The starting design is a 75-residue helical minibinder that sits against the strands and adjoining loops of a LytR/AlgR family response regulator transcription factor from Hymenobacter, possibly a single domain of that protein.

Target sequence: MQSILYSLKRRRHRAGRYADLLLVEGYGNFVKCHLALGRVLLTAETMRHMESQLPAGQFVRTHKSYLVNLARVERLHGNVLLVGAREVPVGGTYRQEVLRQLHLR

Starting design: EELIEEIESLPNLSLREIVEVGVAIAESFGAETSKEVMEEILRRWIRRYRRENGSKLSDSELGKIFLKELVRKLQ

Backbone model:
């Protein structure tokens, strides 16, 4: 079976694996993967599975419906992260871990 | 909203046709996908729908519900 995770994992970059994946947005039975250069892919994955497959310390779950690439976070303002041109929510139960991960990066 | 009305007006569709319409919908909203990915999304959606609702609906009826939800999620 081919999946977006396998495709992204197998790509080689100067910046390492998954450098071009900015964030993952969940829709229940599928996710949107927001990639560099404005590309958006739909894939048949769950947020739970995406979270389990993406490298810890490189991505953080910010919300029930969002995972973000820590290297792409520009700042946290209130309960919102700026990731590229997008504002991404930080859910209350996720905030402490998000702050911890931003501090460590 | 106009696209949702168009989906309701569609004739009975096979699952293959539902997948093709789903790909077209995703592409109209700027998202890349494939028939293989959309088919897997549809299969997972049908399993979940039947588990939660005990469905007696035909494939075509389920497909229209799926496509309308897809439009709503992607707008």
């Amino acid at each position: 079976m081919q999946s977006i995770l396998y495709s992204l994992k197998r790509r080689r970059h100067r910046a390492g694996r998954y450098a071009d994946l900015l964030l993952v947005e969940g829709y229940g039975n599928f996710v949107k993967c927001h990639l560099a250069l404005g590309r958006v892919l739909l894939t048949a994955e769950t947020m739970r599975h995406m979270e389990s497959q993406l490298p810890a310390g490189q991505f953080v779950r910010t919300h029930k419906s969002y995972l973000v690439n820590l290297a792409r976070v520009e700042r946290l303002h209130g309960n919102v992260l700026l990731v590229g041109a997008r504002e991404v929510p930080v859910g209350g139960t996720y905030r402490q871990e998000v702050l911890r991960q931003l501090h460590l990066r | 909203e106009e696209l949702i009305e168009e989906i309701e007006s569609l004739p009975n569709l096979s699952l293959r046709e539902i997948v093709e319409v789903g790909v077209a919908i995703a592409e109209s909203f700027g998202a890349e996908t494939s028939k293989e990915v959309m088919e897997e999304i549809l299969r997972r959606w049908i399993r979940r729908y039947r588990r939660e609702n005990g469905s007696k609906l035909s494939d075509s009826e389920l497909g229209k519900i799926f496509l309308k939800e897809l439009v709503r999620k992607l707008q």

A binder loop runs alongside the target strand from R39 to L42. Binder helix 3 lies over target N29, F30, T43 and A44, and helix 4 covers target Y27, F30 and L42. All structures and effects described here are computed, not measured. Each candidate is compared with the parent sequence, the best design up to that point, and mutations always refer to the binder.

The first candidate carries I41L. In helix 3, I41 rests against target F30, T43 and A44 and makes a backbone hydrogen bond to target N29. Following I41L, the complex is predicted to be far less stable, and the binder has no reliable placement. Leucine matches isoleucine in size but branches farther from the backbone, which suggests that this site is sensitive to shape.

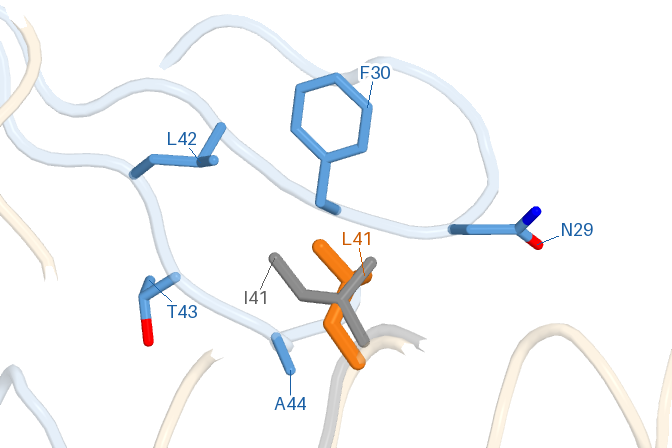
I41L beside target N29, F30, L42, T43 and A44, with the old side chain in gray, the new one in orange and target residues in blue. Each close-up shows one of several predicted models, with close polar atoms joined by dashes; the description keeps to bonds found in a majority of the models.

G30W+I41F+W45T changes a loop glycine that grazes target V40, the same isoleucine, and a helix 3 tryptophan that leans on target N29. With these mutations in place, predicted binding falls sharply. No dependable binding mode emerges. Added bulk at positions 30 and 41 or the loss of the tryptophan ring could each be responsible.

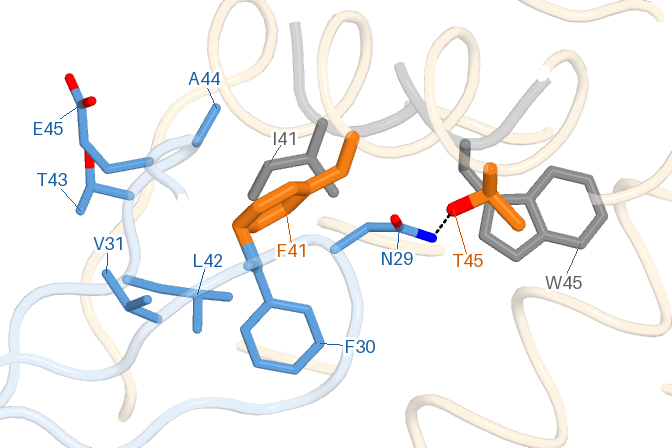
I41F and W45T near target N29, F30, V31 and L42 to E45.

K73L replaces a helix 4 lysine that lies against target Y27 and F30 and hydrogen-bonds to the Y27 backbone. If K73L goes ahead, the parent sequence is expected to remain the better binder. The candidate's position on the target is uncertain. Leucine cannot form that side-chain hydrogen bond and may offer too little packing in exchange.

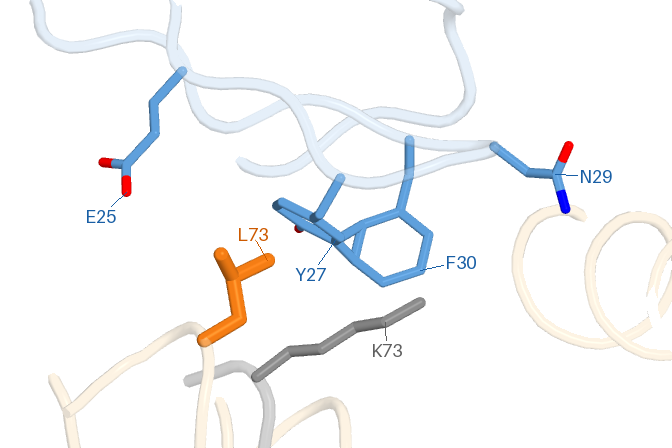
K73L with target E25, Y27, N29 and F30.

L10M+R48K+E69D makes conservative substitutions in a loop, helix 3 and helix 4. L10 and E69 have no persistent contact with the target, and R48 only brushes target G28 and N29. For this variant, we would expect much stronger binding than the parent's. None of the new residues touches the target consistently, so contacts do not explain the gain, and no single mutation can be credited. All three are carried forward in the new parent sequence.

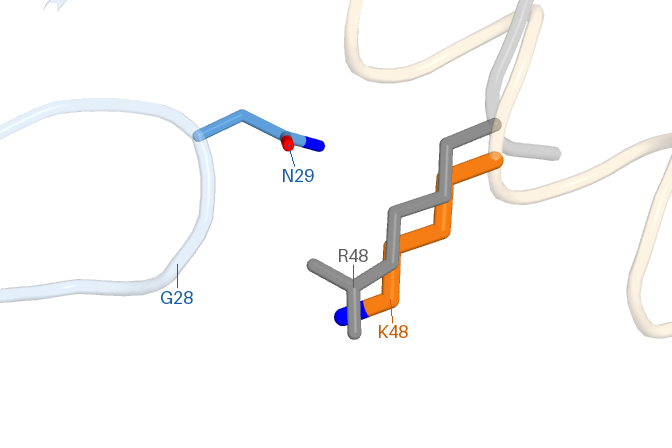
R48K near target G28 and N29.

In A31W+E32G+E40T, the loop residue A31 starts out against target L42, and E40 of helix 3 against target A44. Binder E32 forms a salt bridge with target R39, packs against L41 and shares backbone hydrogen bonds with V40 and L42. Following these mutations, the modelled complex is much less stable and has no well-defined arrangement. Glycine removes the salt bridge and may loosen the loop, while tryptophan may crowd it, but the effects cannot be separated.

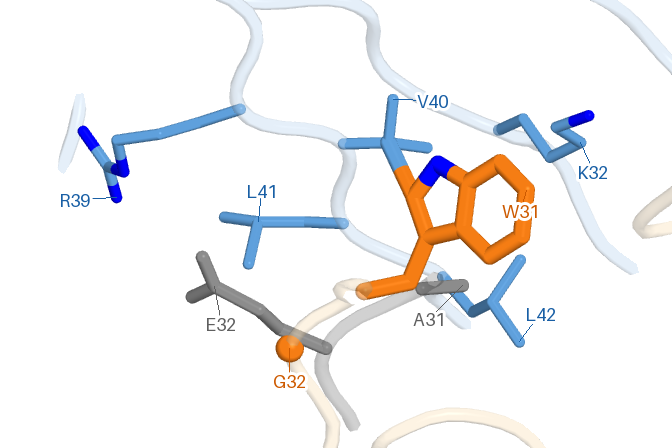
E32G and A31W alongside target K32 and R39 to L42.

E32K on its own reverses the charge of the residue paired with target R39. With E32K in place, computed binding drops steeply. The lysine keeps the backbone hydrogen bonds to target V40 and L42 and the packing against L41, but the salt bridge is gone. The backbone pairing therefore seems insufficient when a positive side chain faces the arginine.

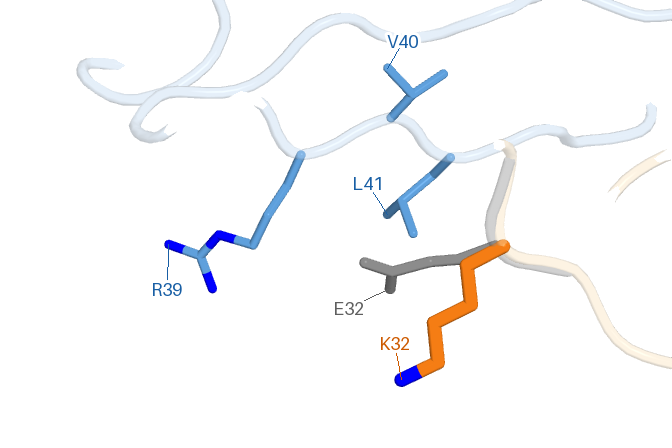
E32K with target R39, V40 and L41.

L70Y puts an aromatic ring in place of a helix 4 leucine that contacts target F30. If L70Y is adopted, the parent sequence is predicted to be the better binder by a wide margin. The tyrosine retains target F30 and also reaches L42, so lost contacts are not the explanation. Its larger ring and polar hydroxyl may fit poorly against these nonpolar side chains.

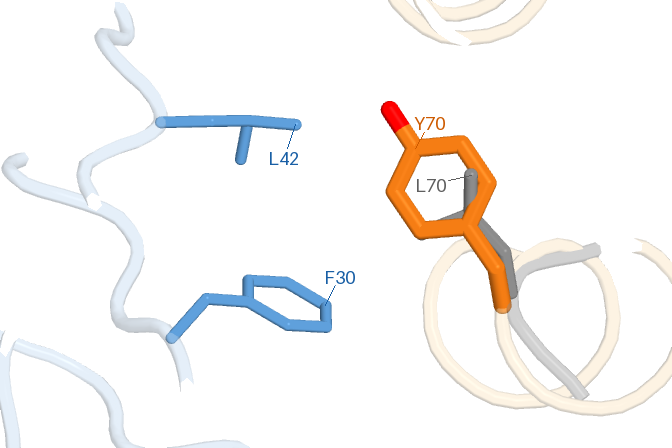
L70Y with target F30 and L42.

V37I adds a methyl group to a helix 3 valine that touches target T43. For the V37I variant, expected binding is on par with the parent's. Isoleucine keeps the same partner and gains no other, so the extra carbon appears to be accommodated without benefit. The parent retains valine.

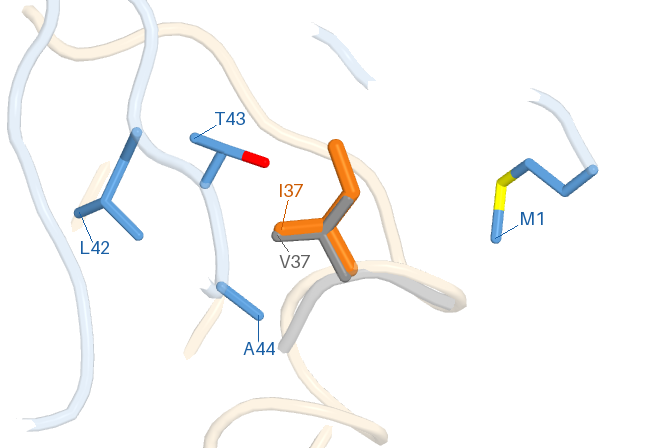
V37I among target M1, L42, T43 and A44.

E40Q+I41V+K73E alters the glutamate over target A44, the isoleucine over target F30, T43 and A44, and the lysine that engages target Y27 and F30. Following these mutations, the complex is predicted to be less stable. Q40 stays on target A44, while V41 trades target T43 for N29. E73 keeps contact and a hydrogen bond with target Y27 and adds a hydrogen bond to N29, but leaves F30. Binder L74 also loses target F30, whereas binder V37 and M38 move onto it and V37 reaches target A44. This rearranged packing may be a poorer fit, though no one mutation can be blamed.

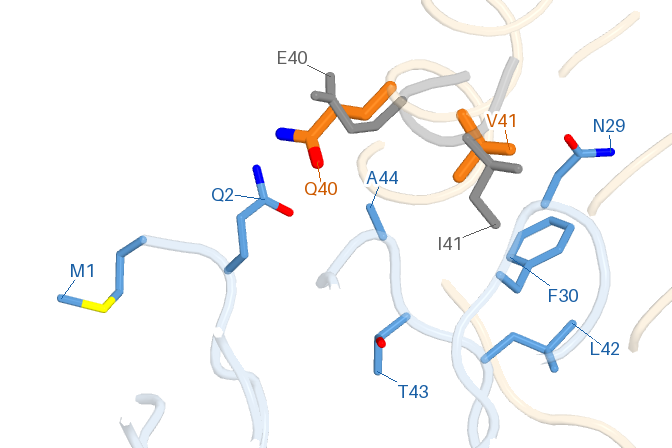
I41V and E40Q near target M1, Q2, N29, F30 and L42 to A44.

A31R+K48Y+L70Q involves the alanine against target L42, a lysine with no lasting target contact, and the leucine against target F30. With this set in place, predicted binding falls a long way, and the binder cannot be docked with confidence. One plausible cause is that arginine and glutamine bring charged or polar groups to hydrophobic partners.

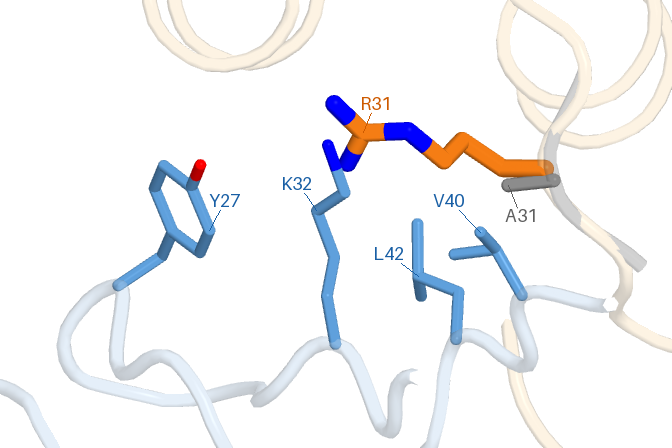
A31R, with the variant laid onto the earlier design's pose, near target Y27, K32, V40 and L42.

E32Q+I41Y+L70S changes the glutamate paired with target R39 and two aliphatic residues that touch target F30. If these mutations go ahead, the parent sequence is expected to be by far the better binder. The candidate lacks a reliable orientation. Glutamine cannot form a salt bridge, tyrosine may be too bulky and serine offers little nonpolar surface, so any of them could contribute.

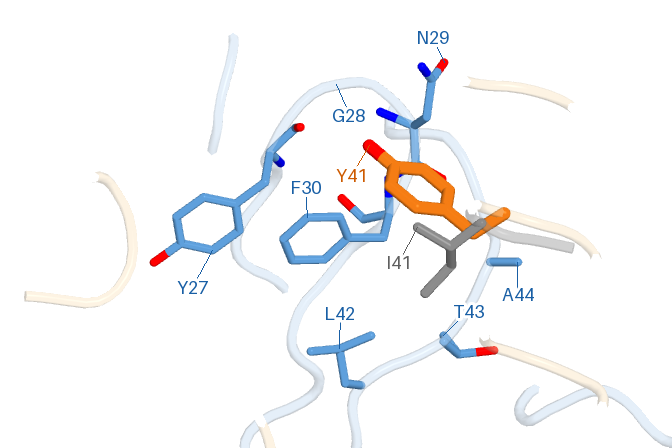
I41Y, with the variant laid onto the earlier design's pose, near target Y27 to F30 and L42 to A44.

I18V+E36K+V37I combines changes at I18 in helix 2, which makes no regular target contact, E36 in helix 3, which grazes target M1, and V37, which touches target T43. For this variant, we would expect much weaker binding than the parent's, and its placement is unresolved. V37I alone is neutral, which points to the other mutations or to the combination. I18V might weaken the binder's own packing, and E36K adds positive charge near a basic target, but the contacts establish neither.

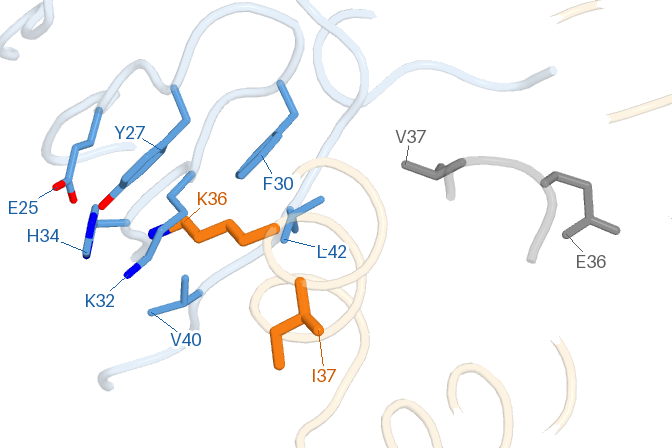
V37I and E36K, with the variant laid onto the earlier design's pose, shown with target E25, Y27, F30, K32, H34, V40 and L42.

E32Y+I41L+K73W replaces the partner of target R39, the isoleucine over target F30, T43 and A44, and the lysine on target Y27 and F30. Following these mutations, the computed complex is far less stable, with no trustworthy geometry. I41L is already very unfavorable alone, and E32Y removes the salt bridge, so the result says little about tryptophan at position 73.

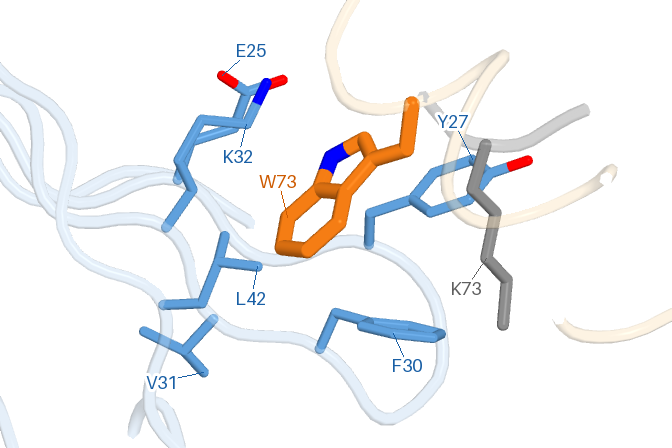
K73W with target E25, Y27, F30, V31, K32 and L42.

K73F is a single substitution of the lysine that packs against target Y27 and F30 and hydrogen-bonds to the Y27 backbone. With K73F in place, predicted binding rises substantially. The phenylalanine contacts target G26, Y27, F30, V31, K32 and L42, and a backbone hydrogen bond to target K32 replaces the one to Y27. Elsewhere, binder T33 gains target L42, V37 gains target A44 and W45 gains target F30, while binder A31 leaves target L42 and L74 leaves target F30. Since leucine is unfavorable here, hydrophobicity alone seems insufficient, and the broad, flat ring probably fills the space across these strands better. K73F joins the parent sequence.

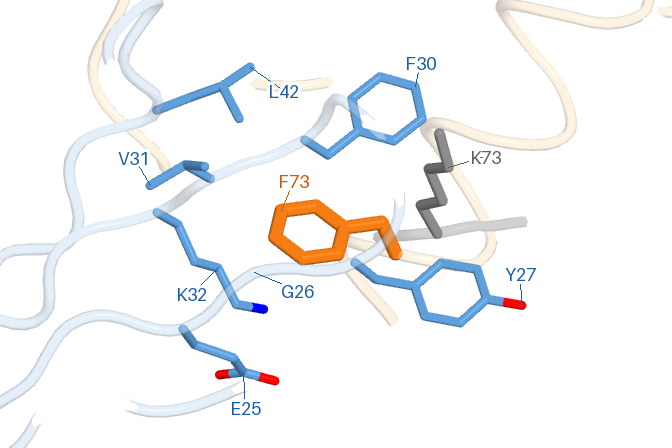
K73F among target E25, G26, Y27, F30, V31, K32 and L42.

V37T+E40R+L74F changes V37, now on target T43 and A44, E40 on target A44, and L74 in helix 4, which only skims target K32. If this set goes ahead, the parent sequence is predicted to be roughly matched as a binder. T37 and R40 keep their predecessors' partners, and F74 settles against target K32 and L42. Binder A31, M38 and W45 pick up target V40, L42 and N29, respectively, but W45 loses target F30 and F73 loses its hydrogen bond. Gains and losses may cancel, and the parent is unchanged.

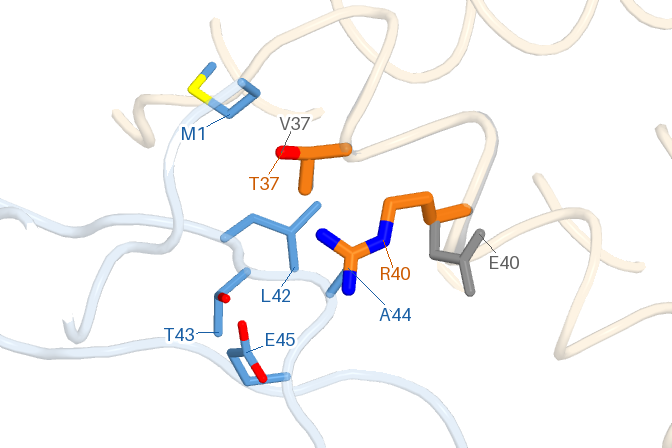
V37T and E40R near target M1 and L42 to E45.

F29Y adds a hydroxyl to a helix 2 phenylalanine that has no sustained contact with the target. For the F29Y variant, expected binding is about the same as the parent's. The tyrosine also stays out of the interface, which probably accounts for the lack of effect, and it is not retained.

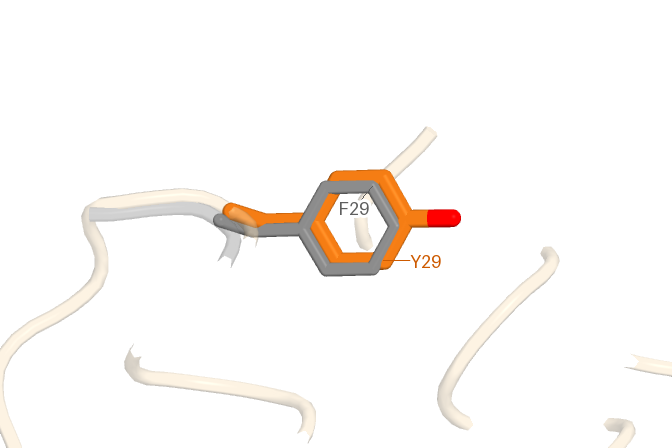
F29Y, with no target residue close enough to be drawn.

E40R alone reverses the charge of the helix 3 residue lying on target A44. Following E40R, the modelled complex is about equally stable. Arginine keeps target A44 and extends to M1. The contact probably depends on the aliphatic stem common to both side chains more than on charge. The parent keeps glutamate.

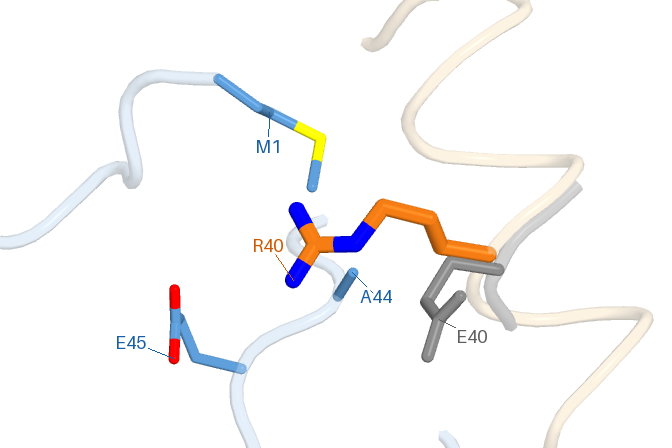
E40R with target M1, A44 and E45.

V37T+E40R+F66A pairs the mutations over target T43 and A44 with truncation of binder F66, a helix 4 residue that packs against target F30 in the parent. With these in place, predicted binding falls markedly, and no consistent binding mode remains. V37T and E40R are tolerated together alongside L74F, making F66A the likeliest cause, although it is not tested alone. Alanine would withdraw an aromatic partner from target F30 and might also undermine the binder's fold.

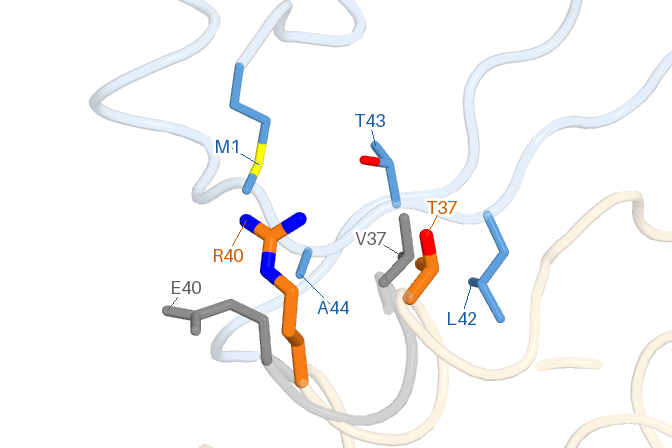
V37T and E40R beside target M1, L42, T43 and A44.

The best design overall is the starting sequence with L10M+R48K+E69D+K73F. It is predicted to bind far better than the start, and its interface is modelled with confidence.

Final design: EELIEEIESMPNLSLREIVEVGVAIAESFGAETSKEVMEEILRRWIRKYRRENGSKLSDSELGKIFLKDLVRFLQ

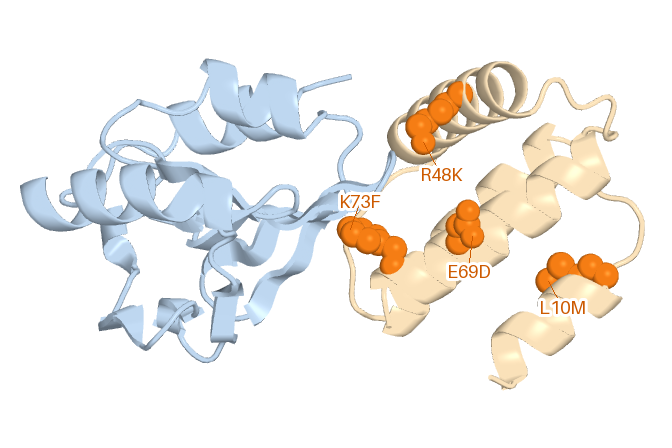
The final complex, with the target in pale blue, the binder in pale orange and the side chains that differ from the start as orange spheres.

The predictions favor a binder that pairs with the target's R39 to L42 strand and packs closely around target F30. At binder position 32 they favor glutamate, which combines backbone hydrogen bonds with a salt bridge to target R39, while neighboring T33 hydrogen-bonds to the backbone of target L42. Target F30 is surrounded by binder I41, W45, F66, D69, L70 and F73. The preferred side chains there are isoleucine at 41, leucine at 70, phenylalanine at 73 and probably the existing ring at 66. Binder R44 adds hydrogen bonds to target N29 and A44, but is never varied. M10, K48 and D69 are favored as a set, for reasons that remain unclear.

Positions 37 and 40, over target T43 and A44, appear more permissive, accepting isoleucine and arginine, respectively, with no predicted gain. The predictions disfavor lysine at 32, leucine at 41 or 73, and tyrosine at 70. Large residues at 31 and small or polar replacements at 66 or 70 also look risky, although that evidence comes only from combined mutations.